# Two helices against a carrier domain: residues and contacts at a modelled interface

The target is a carrier domain-containing protein from Paenibacillus; the sequence shown may be one domain of it.

Target sequence: MSDFELEVRSKLQEIVGGLTSADVSEINDNVDLIQDIGLNSIDMIQLIVIVEQKFQIEIPAEDMIISNFQIYGKVIEYILEKVNVKGGDV

Starting binder sequence: SNEDETIDIILKNRDEIIKMVRERMAKEGEGIDDEQAKFLKQYEIYKPILKEIVEKEKEEEEEEN

Computed backbone of the complex, before any changes:
Amino acid sequence: MSDFELEVRSKLQEIVGGLTSADVSEINDNVDLIQDIGLNSIDMIQLIVIVEQKFQIEIPAEDMIISNFQIYGKVIEYILEKVNVKGGDV
Amino acid sequence: SNEDETIDIILKNRDEIIKMVRERMAKEGEGIDDEQAKFLKQYEIYKPILKEIVEKEKEEEEEEN
């Protein structure tokens, strides 16, 4: 696992931990942020906005689909893909 | 940095933002039954509310100084 992926994972864990009182110390890629952690839809929107701010990415409206962000591992992969496209513009 | 300040404002005002979004959804989201359409509408409502709160927080900090 790359140093950058480790950084993304660490930051996302902090973000989710700030939005819930649930213990996120053992969060894994298969965790459902709605059903397992208990985030409501507005919490999910706050997660998305915080991710945009923290990682300096823009998530287009066509990607605002609950299933894109509901599973923790999918959020990680989305961030890695979007940041790699941004960094690849060199 | 500005992005860290925005994140702090979001977390500080989490419950207030949720309340404001829910109140606007009760008006602007009336008749939307589709879960994905509701999610997108909530997102569209959330962004201007956050902008208002960020501006209000910055004005209050300036007044304290």
């Amino acid at each position: 696992m790359s140093d950058f992926e480790l950084e993304v994972r660490s930051k996302l864990q902090e973000i989710v931990g700030g939005l819930t009182s649930a213990d996120v110390s053992e969060i894994n890629d298969n965790v459902d942020l709605i059903q397992d952690i208990g985030l409501n839809s507005i919490d999910m929107i706050q997660l998305i906005v915080i991710v945009e701010q923290k990682f300096q990415i823009e998530i287009p409206a066509e990607d605002m689909i609950i299933s894109n962000f509901q599973i923790y591992g999918k959020v990680i992969e989305y961030i890695l893909e979007k940041v790699n496209v941004k960094g690849g513009d060199v | 940095s500005n992005e860290d300040e925005t994140i702090d404002i979001i977390l500080k005002n989490r419950d207030e933002i949720i309340k404001m979004v829910r109140e606007r959804m009760a008006k602007e989201g009336e008749g939307i039954d589709d879960e994905q359409a509701k999610f997108l509408k909530q997102y569209e409502i959330y962004k201007p509310i956050l902008k208002e709160i960020v501006e209000k927080e910055k004005e209050e900090e300036e007044e304290e100084n």

The complexes were modelled, and the effects on binding were predicted by scoring those modelled interfaces; nothing here was measured.

## The helical face from S41 to Q56

The first design carried two changes: I to F at position 10, in the binder's first helix, and Y to W at position 46, in its second. I10 lay against the target's Q46 and I50. Y46 touched I45, Q46 and V49, and hydrogen-bonded to Q46. Together the changes are expected to make a much weaker binder, so the starting design remained the best. F10 kept its neighbours, while W46 lost V49 and the hydrogen bond and reached I42. The larger rings may fit poorly, but the pair cannot be separated.

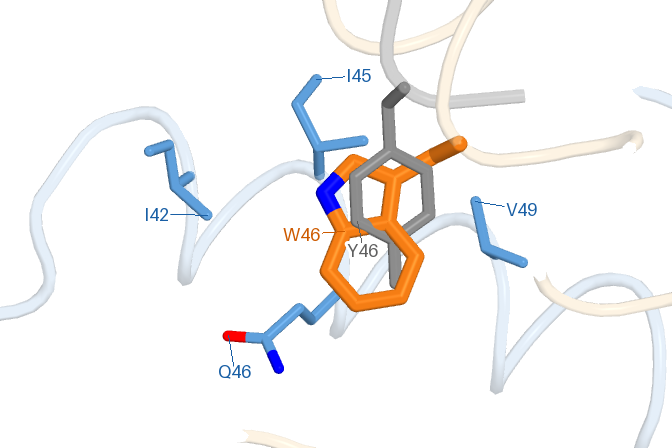
Y to W at position 46, with the old side chain gray, the new one orange and the target's I42, I45, Q46 and V49 blue. The close-ups each come from a single predicted structure, whose polar contacts are dashed; the text follows the consensus of the predictions, so the two can differ.

Two changes were again made at once: E to Y at position 3, near the start of the first helix, and F to K at position 39, in the second. E3 touched the target's Q53 and hydrogen-bonded to Q56. F39 sat among S41, M44, I45, I48, M64 and I66. Predicted affinity dropped sharply, and the design was set aside. Neither new side chain could be placed reliably. A charged lysine probably suits F39's mostly greasy surroundings badly, though Y3 may have contributed.

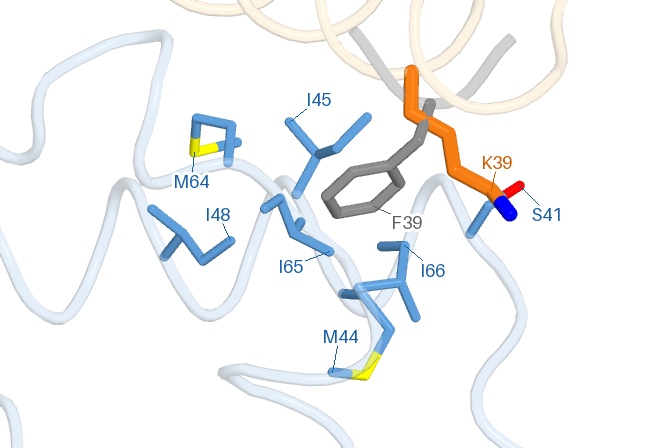
F to K at position 39, shown with the target's S41, M44, I45, I48, M64, I65 and I66.

Position 3 was then changed alone, E to R, which reversed the charge beside the target's Q53 and Q56. Predicted affinity hardly moved, and the best design so far stayed in place. R3 still lay against both glutamines, without the hydrogen bond. Because these neighbours are polar but uncharged, the sign of the charge may matter little here.

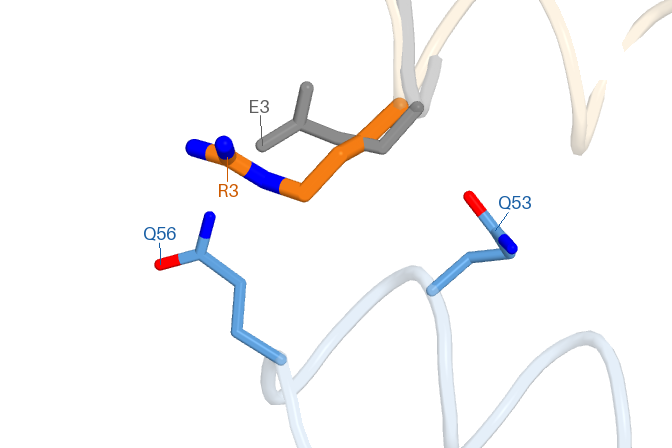
E to R at position 3, beside the target's Q53 and Q56.

In the next design, Y to L at position 46 replaced the aromatic residue that met the target's I45, Q46 and V49. The result is expected to bind about as well as before, so the change was not adopted. L46 kept I45 and Q46 but gave up V49 and the hydrogen bond. Some first-helix contacts with Q53 and Q46 also disappeared, while the binder's L11 now met G18 and L19. Leucine's greasy side chain may preserve enough of the contact with I45.

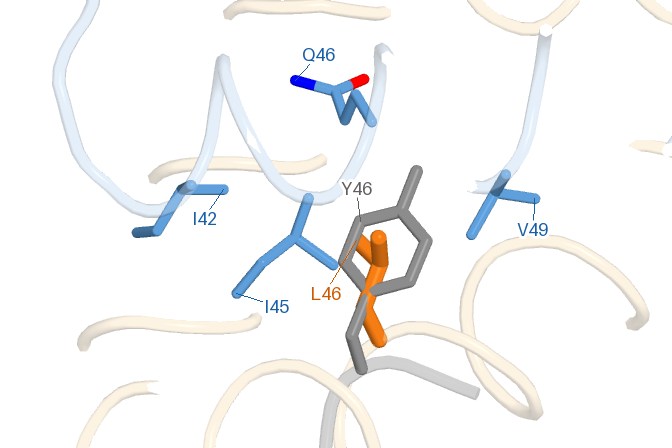
Y to L at position 46, with the target's I42, I45, Q46 and V49.

## The edge formed by M64, I65 and I66

Q to D at position 36 altered a residue at the edge of the second helix. Q36 rested against the target's I65 and hydrogen-bonded to the backbone of I66. The new design is expected to be a stronger binder, and D36 was carried forward. The aspartate kept both contacts. Nearby, the binder's F39 also reached I65, and Y43 reached I48. These small additions may help, but the contacts alone do not fully explain the gain.

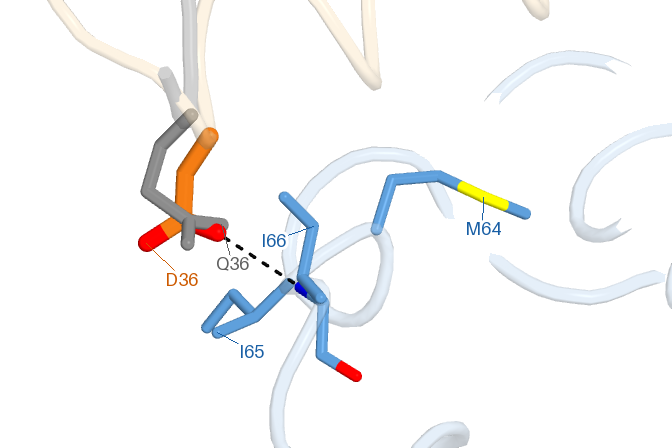
Q to D at position 36, near the target's M64, I65 and I66.

With D36 in place, F to E at position 39 put an acid where the phenylalanine had touched the target's M44, I45, I48, M64, I65 and I66. A large loss of affinity was predicted, and F39 was retained. E39 touched only I66, hydrogen-bonding to its backbone, and D36 lost its own hydrogen bond there. The likely reason is that a charged side chain cannot replace a large aromatic one among so many greasy residues.

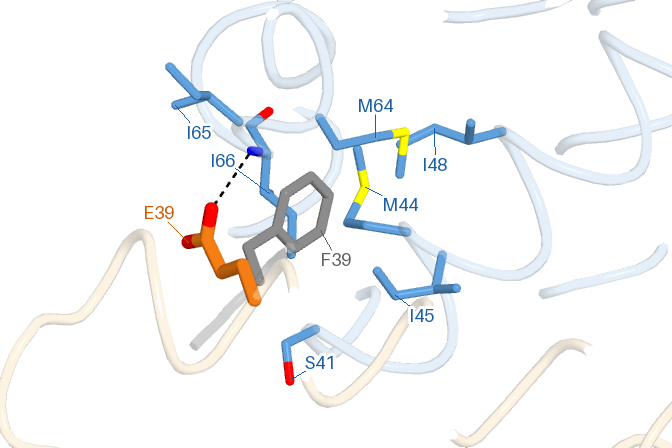
F to E at position 39, with the target's S41, M44, I45, I48, M64, I65 and I66.

## Both helices between D43 and M64

E to D at position 3 kept the negative charge but shortened the side chain. In the best design so far, E3 lay against the target's Q53. No clear change in binding was predicted, so E3 stayed. D3 only grazed Q53, K54 and Q56, while the binder's Y43 gained a hydrogen bond to the backbone of I59. The weak contact at position 3 may simply contribute little.

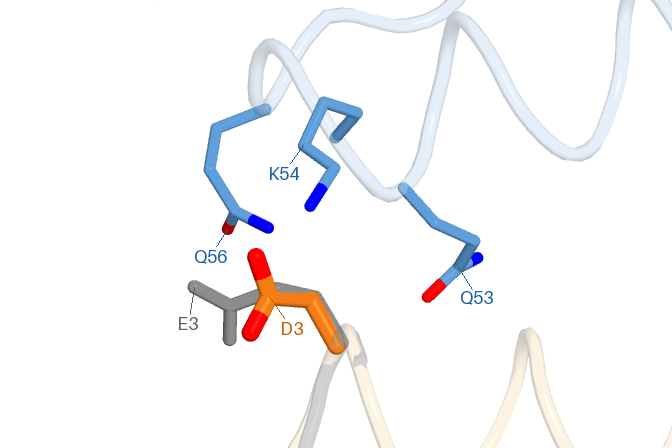
E to D at position 3, near the target's Q53, K54 and Q56.

A paired design combined I to L at position 7, in the first helix, with L to F at position 40, in the second. I7 touched the target's I50, Q53 and K54; L40 touched A61 and M64. The pair is expected to be a weaker binder and was not kept. L7 retained only I50, whereas F40 held both of its neighbours. The narrower contact at position 7 may matter, but neither change was tested alone.

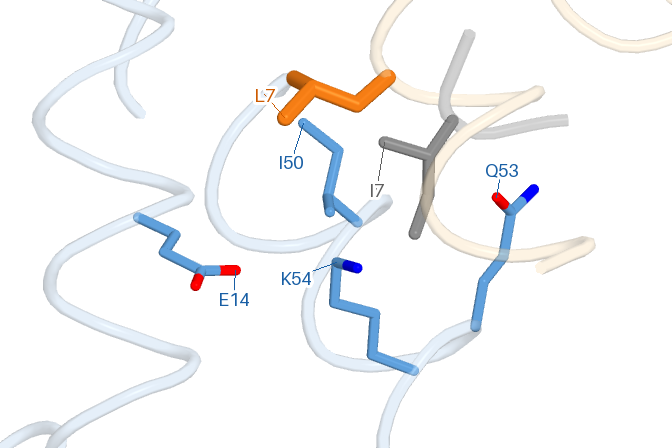
I to L at position 7, with the target's E14, I50, Q53 and K54.

Another pair joined R to G at position 14, in the first helix, with K to Y at position 47, in the second. R14 formed a salt bridge with the target's D43, touched L19 and hydrogen-bonded to its backbone. K47 formed a salt bridge with E52. Predicted affinity fell steeply, leaving the best design so far unchanged. Neither replacement could be placed with confidence. Both changes remove a positive charge facing an acid, which may explain the loss, though not how it divides between them.

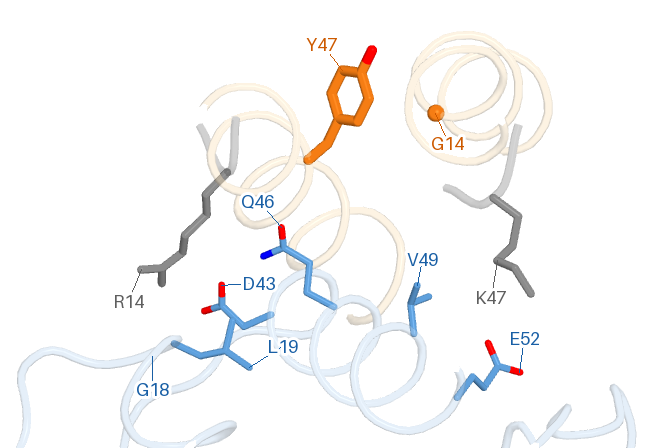
R to G at position 14 and K to Y at position 47, laid onto the earlier design's pose near the target's G18, L19, D43, Q46, V49 and E52.

F to V at position 39 and K to H at position 47 were also tried together, both in the second helix. The phenylalanine spanned the target's M44, I45, I48, M64, I65 and I66; the lysine paired with E52. This design, too, is expected to bind far more weakly, and it was dropped. The model gave no dependable position for either new residue. Valine is greasy but much smaller than phenylalanine, so it may fill the site poorly; the effect of H47 remains tangled with it.

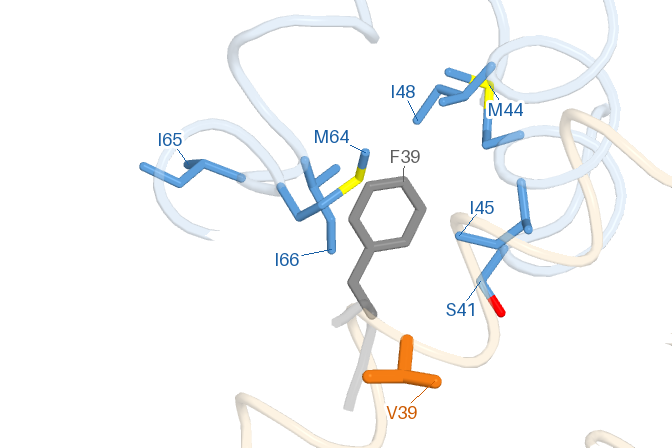
F to V at position 39, laid onto the earlier design's pose near the target's S41, M44, I45, I48, M64, I65 and I66.

## The second helix from S41 to E52

Q to N at position 42 shortened a side chain that hydrogen-bonded to the target's S41 and touched I45. The predicted effect was negligible, and Q42 remained. N42 still met I45 but lost the hydrogen bond to S41. That bond is therefore probably not decisive in the model.

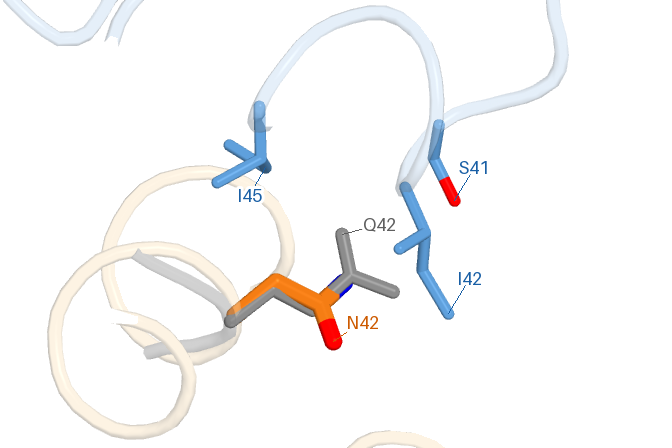
Q to N at position 42, with the target's S41, I42 and I45.

K to D at position 47 was tested on its own, replacing the lysine that paired with the target's E52. A large loss was predicted, and the lysine was kept. D47 had no reliable position. The simplest reading is charge: an acid facing another acid would exchange attraction for repulsion.

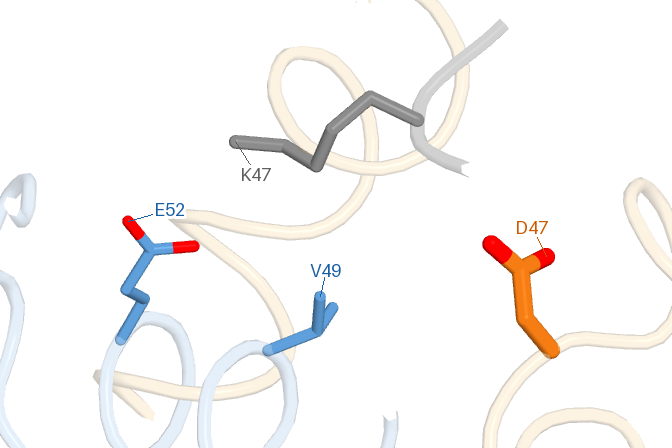
K to D at position 47, laid onto the earlier design's pose near the target's V49 and E52.

Y to R at position 46 brought a long, positively charged side chain to the place where tyrosine touched the target's I45, Q46 and V49 and hydrogen-bonded to Q46. The design is expected to be a much weaker binder, and Y46 was retained. R46 could not be placed confidently. A charge beside I45 and V49 is a plausible cause, since both are greasy.

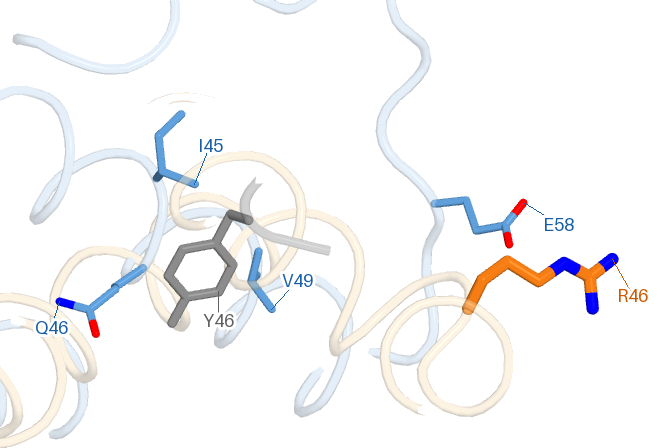
Y to R at position 46, laid onto the earlier design's pose near the target's I45, Q46, V49 and E58.

Position 42 was changed again, this time Q to M, exchanging a polar side chain for a greasy one of similar length. Q42 had hydrogen-bonded to the target's S41 and touched I45. Predicted binding was essentially level, so the best design so far did not change. M42 lay against both S41 and I45. Its contact with the isoleucine may offset the lost hydrogen bond.

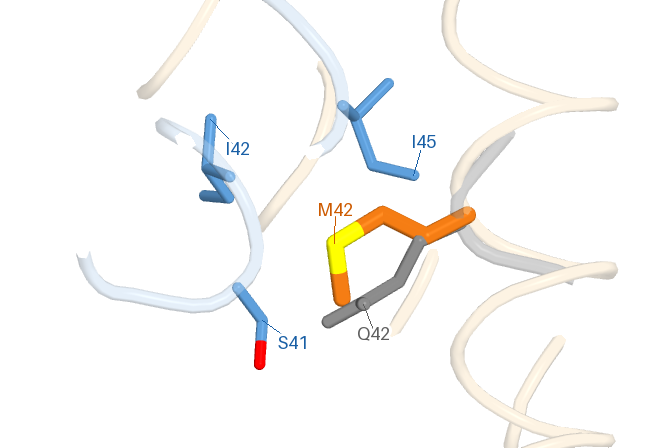
Q to M at position 42, with the target's S41, I42 and I45.

## From the I66 backbone to the far end of the first helix

D to L at position 36 replaced the aspartate that touched the target's I65 and hydrogen-bonded to the backbone of I66. Predicted affinity decreased greatly, and D36 stayed. L36 had no trustworthy position. Leucine's side chain cannot form that hydrogen bond, which is a likely part of the loss.

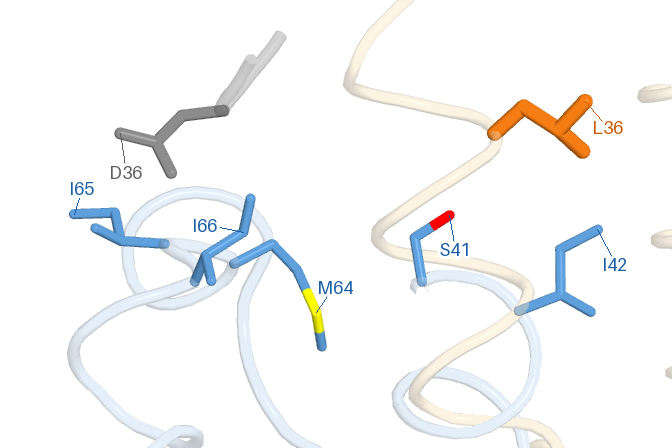
D to L at position 36, laid onto the earlier design's pose near the target's S41, I42, M64, I65 and I66.

A further pair lay entirely in the first helix: D to P at position 4 and R to L at position 14. D4 formed a salt bridge with the target's K54. R14 paired with D43, touched L19 and hydrogen-bonded to its backbone. Binding is expected to be much the same, and neither change was adopted. P4 made no lasting contact, and L14 only brushed G18, L19 and Q46. The contacts do not explain why losing two salt bridges cost so little.

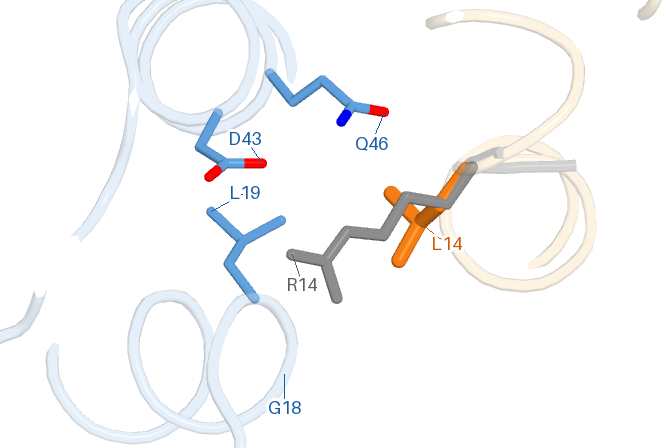
R to L at position 14, near the target's G18, L19, D43 and Q46.

Y to S at position 46 cut the tyrosine down to a small polar residue, where it had touched the target's I45, Q46 and V49 and hydrogen-bonded to Q46. The model foresaw no meaningful change, and the tyrosine remained. S46 merely grazed I45, and several first-helix contacts with Q53 vanished. These losses sit oddly with the level result; small, uncharged residues may simply be tolerated here.

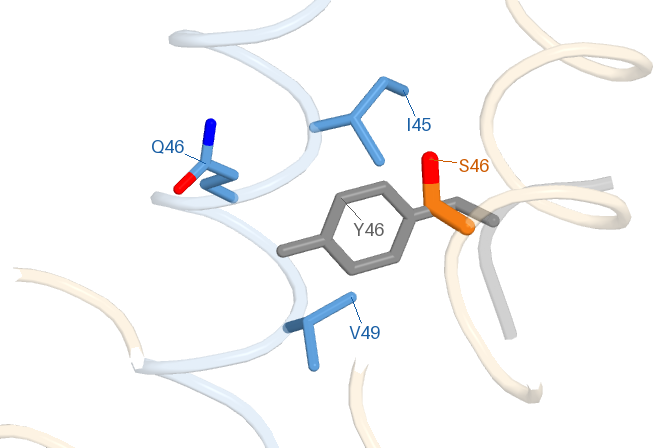
Y to S at position 46, with the target's I45, Q46 and V49.

## The first helix beside G18, L19 and Q53

L to F at position 11 enlarged a greasy side chain that had only skimmed the target's G18, L19 and I50. A gain in affinity was predicted, and F11 joined D36 in the best design so far. F11 settled firmly against all three residues. The binder's R14 also gained contact and a hydrogen bond with Q46, while I10 lost its touch there. The larger aromatic surface probably suits this greasy patch better.

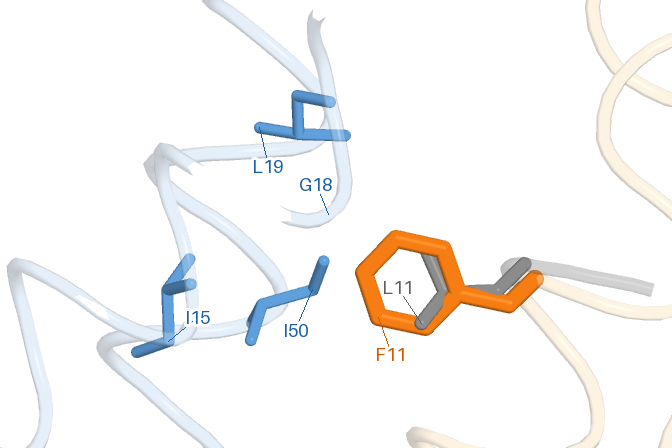
L to F at position 11, near the target's I15, G18, L19 and I50.

E to P at position 3 was combined with I to V at position 49, in the second helix. E3 touched the target's Q53, while I49 had no steady contact with the target. Together they are expected to make a stronger binder, and both were carried forward. P3 lay against Q53 and Q56; V49 still touched nothing consistently. The wider contact at position 3 may help, but the gain cannot be assigned to either change.

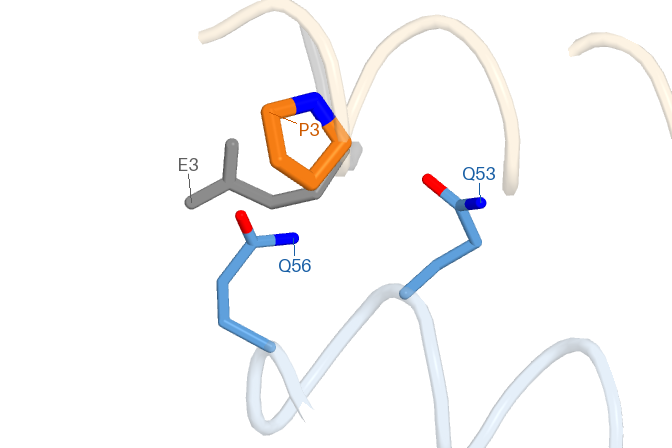
E to P at position 3, beside the target's Q53 and Q56.

The best design overall therefore carries P3, F11, D36 and V49, and is predicted to bind far more strongly than the starting design.

Final binder sequence: SNPDETIDIIFKNRDEIIKMVRERMAKEGEGIDDEDAKFLKQYEIYKPVLKEIVEKEKEEEEEEN

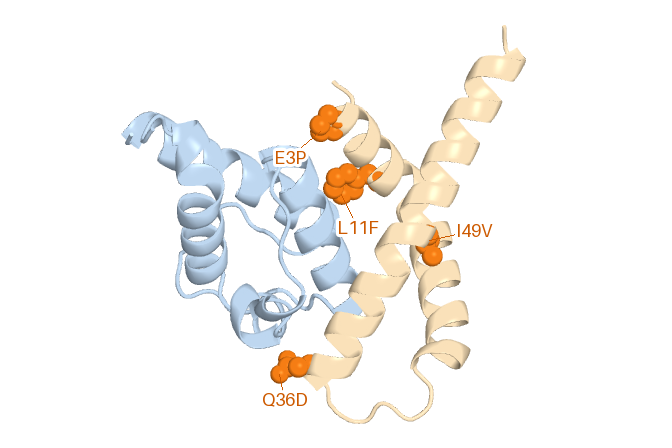
The whole final complex, with the target pale blue, the binder pale orange and the side chains that differ from the start as orange spheres.

## What this target wants from a binder

The predictions favor a large aromatic residue at binder position 39, set among the target's M44, I45, I48, M64, I65 and I66. Glutamate alone was very costly there; lysine and valine also appeared in much weaker designs, though each came with another change. At position 11, phenylalanine is favored over leucine against G18, L19 and I50.

At position 36, the need is for a side chain that can hydrogen-bond to the backbone of I66. Aspartate was preferred to glutamine, and leucine should be avoided. Position 47 favors lysine opposite E52, and an acid there is a poor choice.

Other positions were more forgiving. Position 46 tolerated leucine and serine but not arginine; tryptophan was tested only alongside F10. Position 42 accepted glutamine, asparagine or methionine. At position 3, glutamate, arginine and aspartate were nearly equivalent, and proline appeared in a better design together with V49. The role of R14 is unsettled: losing it was harmless in one pair and coincided with a large loss in another. The safest course is to protect F39, D36 and K47, keep F11, and explore positions 42 and 46 without adding a positive charge at 46.